The target is a thioesterase from Pseudomonadota, and the starting design is a 66-residue minibinder. All structures and binding outcomes described here come from computation, and none has been measured.

Target sequence: MISENFSKNICEKNLITQKRVVSPDFIDCNQHVSESSYYKIAIDVLQDLHRELGLNDCFSAEQTAPIVFSSNIEFFREVFVDEEITISVVLLPESINFRKWRRIFEIYNQAGELSAKIISQGAFFDLQTRKVKAPSLKLYEAFRSHNLLAVADIDK

Starting design: MKTPKQQFEELLAKLIKKYGGNKLFQKFHNHIMRRADEEGDLTDQDYIIMIKEFQDFIKILEKLLQ

Predicted structure:
């Protein structure tokens, strides 16, 4: 019983979420969010979180940037202009030193239904050497302390 | 003075003694060790991160066991 729900409970309890009202800028001619706009909305939220939580200062100070190698997007429901949506984001370590990670976005419509899910494979990148690197303990702790880093995904 | 590796080994030994029979702990332990094996040679920073990951997991585990 406990093991069956553990990874779900960890992810759900630790997820940071944001709400947005969908602006006309993201809408296609049918008055719903376009395929590419889901990804743009998610990235805008992530960029806002990086700024609000002081992560941009850490990235700058350490000459480090996150990079994405691949993304998979699944679409489940339409989202319309002026709808209030909820976006969640979390990183899951894919290496012990947090050099590599998966990033998971979930986008929920106003009714609370999952509308899109975006999974990206990525790493931290040294802007000086142009190579993948482990983040400093300071940067690791910044992600950990702000609930952007999941404790574990033990089902994977 | 203890190295991070020694600190991690001591922590892990204590946790196995207390929680080693718990199925969730076993899954988490296996998960972390798999990630460590995939990384190869581990640094002091890697052990520090592993300590923090186990500590965070145990806080969650203890809440679930209450």

The binder meets the target with its second and third helices. Binder I32, R35, E39 and M50 gather around I96 in a target loop, with E39 also reaching target N97 and R99. Binder Q45, I48, I49, K52 and D56 lie along the target stretch from P135 to R144, much of it helical. Binder L24, F28, H31, F57, I60 and L64 cover a nonpolar patch made of target F6, I10, V151 and I154. The starting design serves as the current lead until a variant outperforms it.

The first variant changes I to L at position 32, and predicted binding is essentially unchanged. Both side chains rest against target I96. They are nonpolar and equal in size, so this contact seems indifferent to where the chain branches.

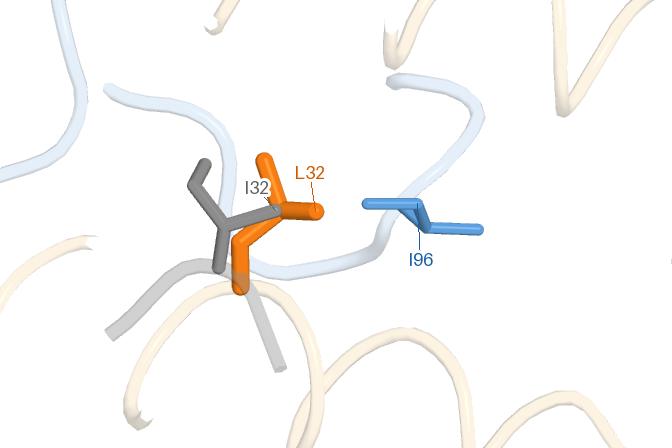
I to L at position 32 beside target I96, with the old side chain gray, the new one orange and target residues blue. Here and below, any dashes link polar atoms that lie close in one sampled model; a bond that most other predictions lack is treated as absent in the text.

With L to W at position 24, predicted affinity stays about level. The leucine touches target S3, F6 and I154, whereas the tryptophan keeps F6 and trades the others for I2. Binder H31 also loses I154. The larger ring appears to shift contact around without adding to it usefully.

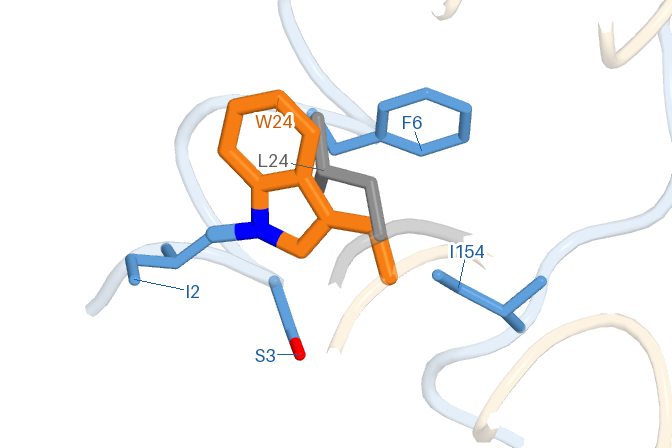
L to W at position 24, with target I2, S3, F6 and I154.

Changing K to M at position 27 gives a poorer predicted binder. The lysine only grazes target S3, I154 and D155, and the methionine variant cannot be placed reliably on the target. A positive charge near D155 may be useful, but such faint contacts do not establish the cause.

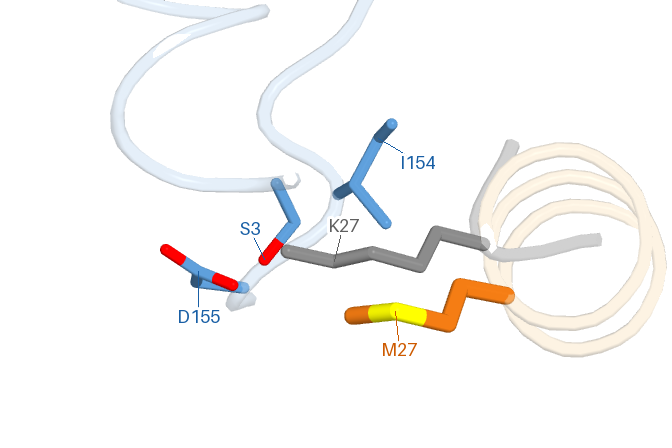
K to M at position 27, with target S3, I154 and D155.

Next comes K to Y at position 52, and predicted binding is greatly improved. The lysine lies against target Y140 and R144 and forms a salt bridge with E141, but this puts its positive charge close to that of R144. Tyrosine packs against all three and hydrogen bonds to E141, although binder I49 loses touch with target L137. The likely advantage is a broad, uncharged ring whose hydroxyl can still pair with the glutamate. This variant becomes the current lead.

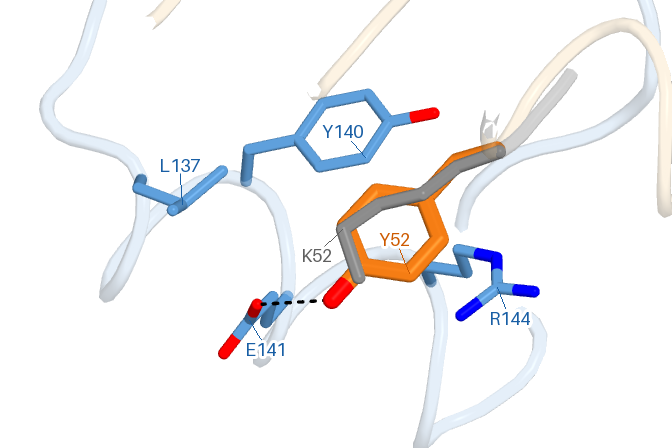
K to Y at position 52, with target L137, Y140, E141 and R144.

Substituting E to Y at position 53 makes no real difference to predicted affinity. The glutamate hardly reaches the target, while the tyrosine settles against target P93, I96 and Y140 and hydrogen bonds to the I96 backbone. Binder R35 gains a salt bridge with target E94 but loses its bond to the S95 backbone, and binder K27 loses one to target S3. The gains and losses may cancel, and E53 stays.

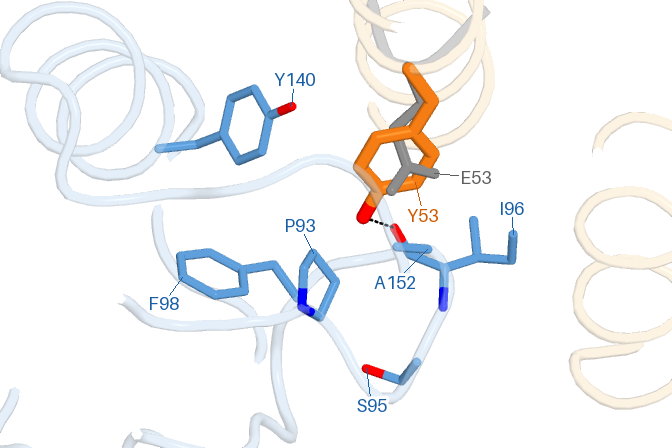
E to Y at position 53, with target P93, I96 and Y140 among the residues shown.

After M to W at position 50, the modelled interface deteriorates sharply. Methionine sits against target I96, but with tryptophan no trustworthy binding arrangement emerges. A bulky, rigid ring may not fit where a slender, flexible chain does.

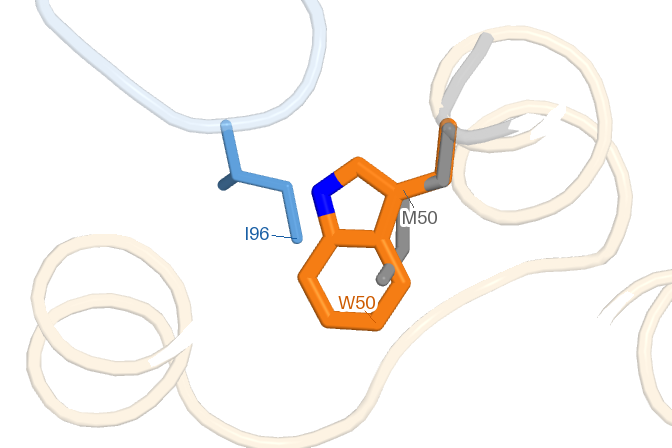
M to W at position 50, beside target I96.

The variant with M to F at position 50 is a much poorer predicted binder. Phenylalanine still touches target I96, and binder L42 and D46 now do too, but hydrogen bonds are lost from binder E39 to target N97 and from binder K27 to target S3. The ring may unsettle the fit around the loop, which suggests that a nonpolar side chain here also needs a suitable shape.

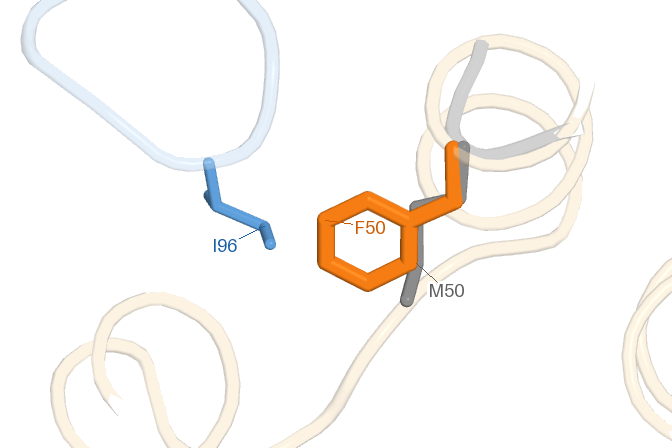
M to F at position 50, beside target I96.

With D to T at position 46, the modelled interface improves. The aspartate only brushes target N97, whereas threonine packs against I96 and N97 and hydrogen bonds to the latter. Binder R35 also gains a bond to the target E94 backbone, while binder F57 loses target V151. Threonine plausibly suits this mixed surface by offering both a methyl group and a hydroxyl. The current lead now carries T46 and Y52.

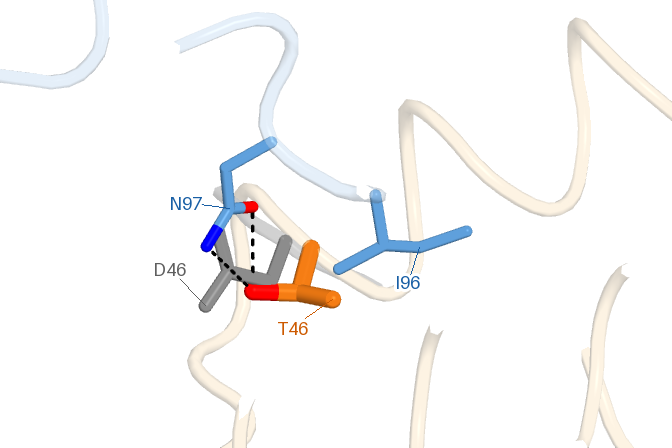
D to T at position 46, with target I96 and N97.

Predicted affinity is lower with Q to R at position 45. Both residues hydrogen bond to the backbone of target P135, but arginine gives up the packing against L137, and binder R35 loses its bond to the target E94 backbone. The shorter, neutral glutamine seems better able to hold the backbone while staying close to the leucine.

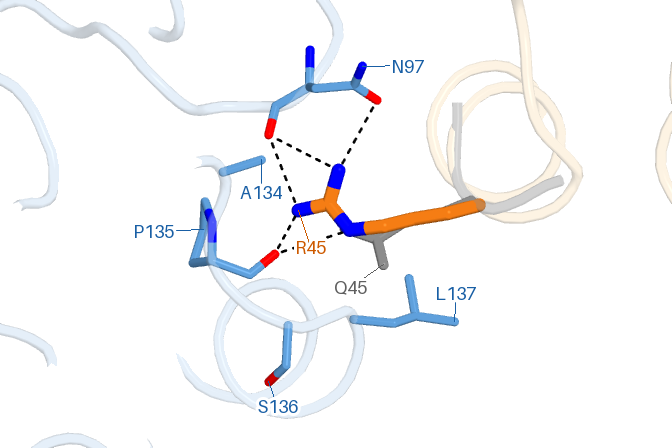
Q to R at position 45, with target P135, S136 and L137 among the residues shown.

Changing M to E at position 50 severely reduces predicted binding. The variant has no dependable placement on the target, so its contacts cannot be examined. A carboxylate is probably costly beside nonpolar target I96, where methionine fits without burying a charge.

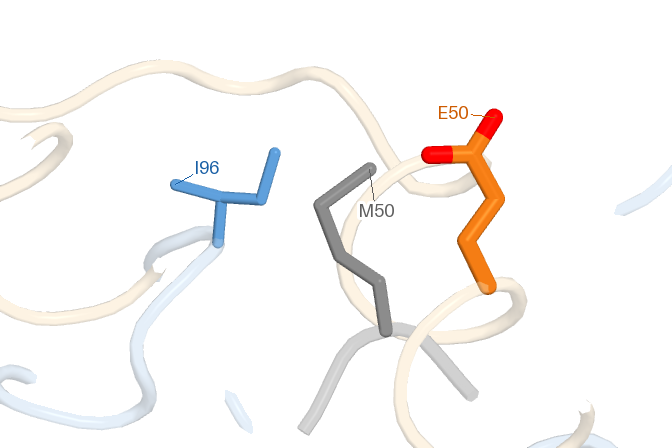
M to E at position 50, beside target I96.

H to Y at position 31 leaves predicted binding about where it was. Tyrosine keeps the histidine's contact with target I154 and adds A152. Binder R35 gains a bond to the target P93 backbone, while binder F28 loses target V151. The position seems to accept either ring, and H31 is retained.

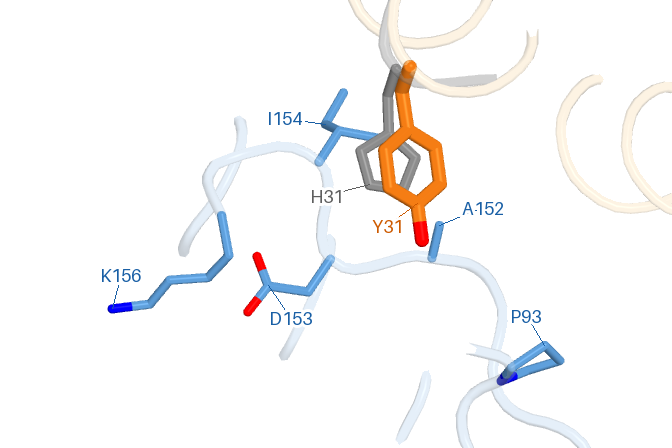
H to Y at position 31, with target A152 and I154 among the residues shown.

The variant with E to R at position 53 is neither a better nor a poorer predicted binder. Arginine reaches target P93, which glutamate scarcely touches. Binder R35 gains a salt bridge with target E94, but binder K27 loses one with target D155, and some packing on target V151 and I154 disappears. Since acidic, basic and aromatic residues fare alike, position 53 appears permissive.

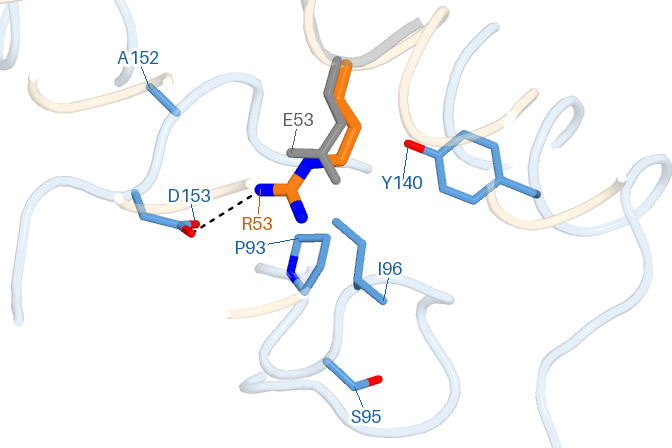
E to R at position 53, with target P93, I96 and Y140 among the residues shown.

For I to L at position 60, the modelled interface holds steady. Leucine keeps the isoleucine's contacts with target I10, K13 and V151 but loses F6, while binder F57 regains V151. Either aliphatic side chain seems to serve on this patch, and I60 remains.

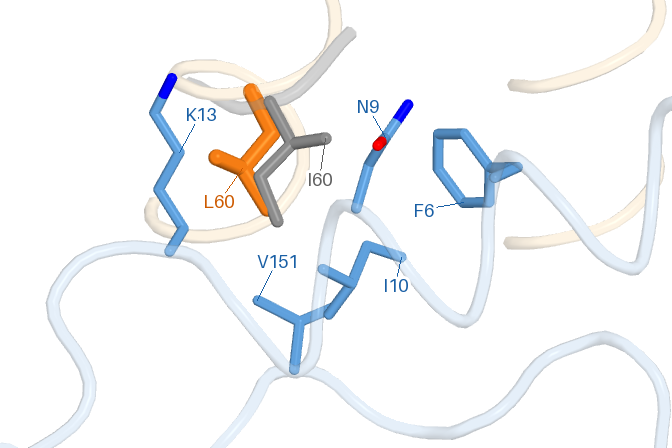
I to L at position 60, with target F6, I10, K13 and V151 among the residues shown.

With Y to K at position 52, predicted affinity is far lower. The tyrosine's packing and hydrogen bond with target E141 give way to a salt bridge, and a positive charge again sits near target R144. Binder I49 recovers target L137, evidently without compensating. The predicted preference for tyrosine therefore persists with T46 present.

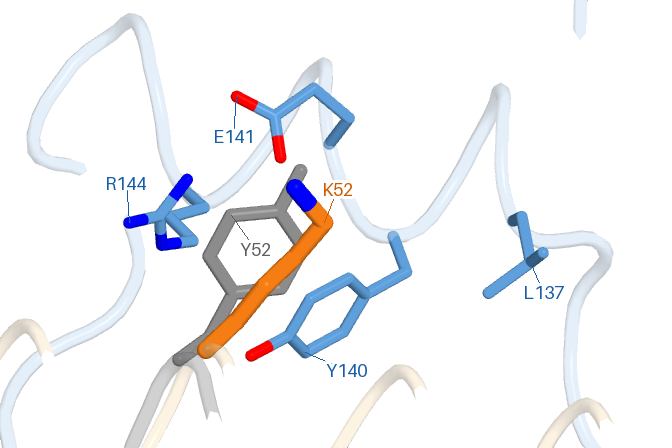
Y to K at position 52, with target L137, Y140, E141 and R144.

Substituting Y to M at position 52 yields a much poorer predicted binder. Methionine touches target Y140 and E141 but loses R144 and the hydrogen bond. As it is uncharged, this result suggests that relieving the repulsion with R144 cannot by itself explain the tyrosine's benefit.

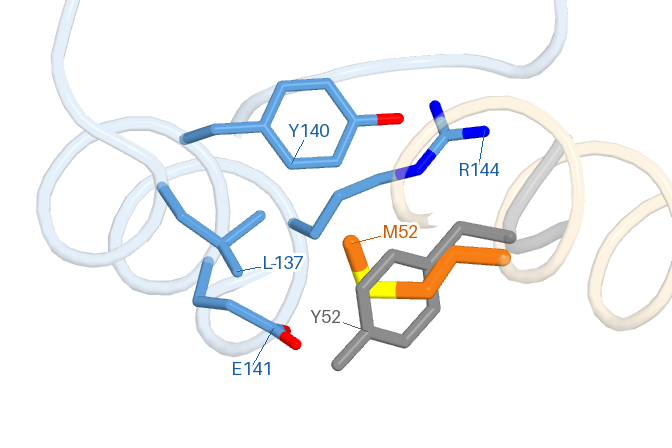
Y to M at position 52, with target L137, Y140, E141 and R144.

With E to N at position 39, predicted binding is improved. Asparagine keeps the glutamate's packing on target I96 and hydrogen bond to N97, but drops the salt bridge with R99. Elsewhere, binder H31 gains target A152 and binder K27 loses its salt bridge with target D155. The contacts do not readily explain the gain, though a short, neutral amide may be easier to bury against this loop. N39 joins T46 and Y52 in the current lead.

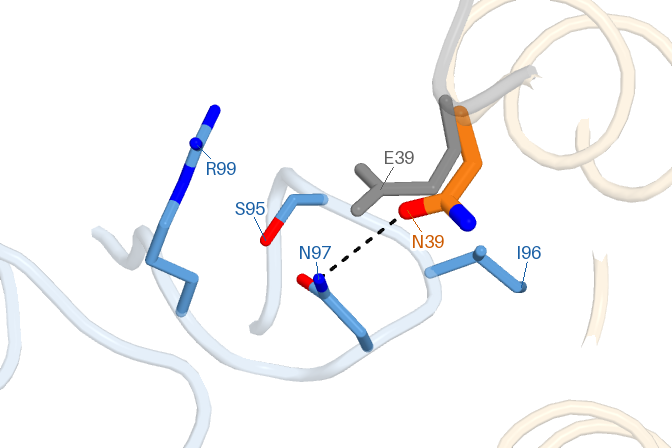
E to N at position 39, with target S95, I96, N97 and R99.

Changing Y to L at position 52 makes the modelled interface deteriorate greatly. Leucine packs against target Y140 and R144 but loses E141 altogether. Like lysine and methionine, it lacks both the ring and the hydroxyl, so these variants cannot tell us which feature matters more.

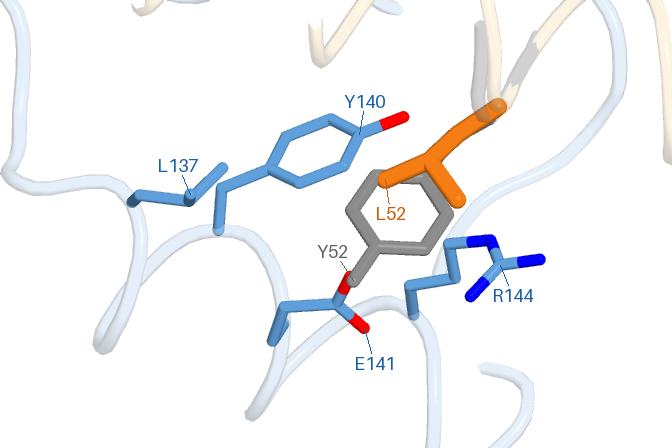
Y to L at position 52, with target L137, Y140, E141 and R144.

The best design overall carries E to N at position 39, D to T at position 46 and K to Y at position 52. It is a far better predicted binder than the starting design, and its interface is modelled with confidence. In this structure T46 still packs against target I96 and N97, though its hydrogen bond is no longer seen.

Final design: MKTPKQQFEELLAKLIKKYGGNKLFQKFHNHIMRRADENGDLTDQTYIIMIYEFQDFIKILEKLLQ

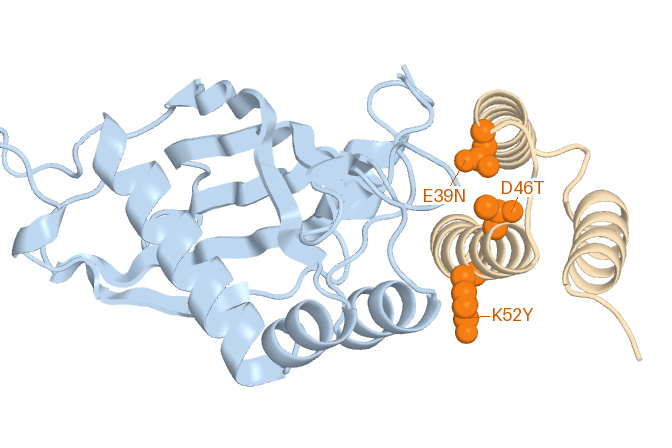
The whole final complex, with the target pale blue, the binder pale orange and the side chains that differ from the start as orange spheres.

The predictions favor, above all, tyrosine at binder position 52, spanning target Y140, E141 and R144 and hydrogen bonding to E141. Lysine, methionine and leucine are all poor replacements. Around target I96 and N97, they favor flexible, nonpolar methionine at binder position 50 and small, neutral, polar residues nearby, namely asparagine at 39 and threonine at 46. Large rings or glutamate at 50 are best avoided, as are arginine in place of binder Q45, which holds the target's P135 backbone and L137, and methionine in place of binder K27. Binder positions 24, 31, 32, 53 and 60 tolerate the substitutions tried, but extra bulk or new contacts there bring no predicted gain.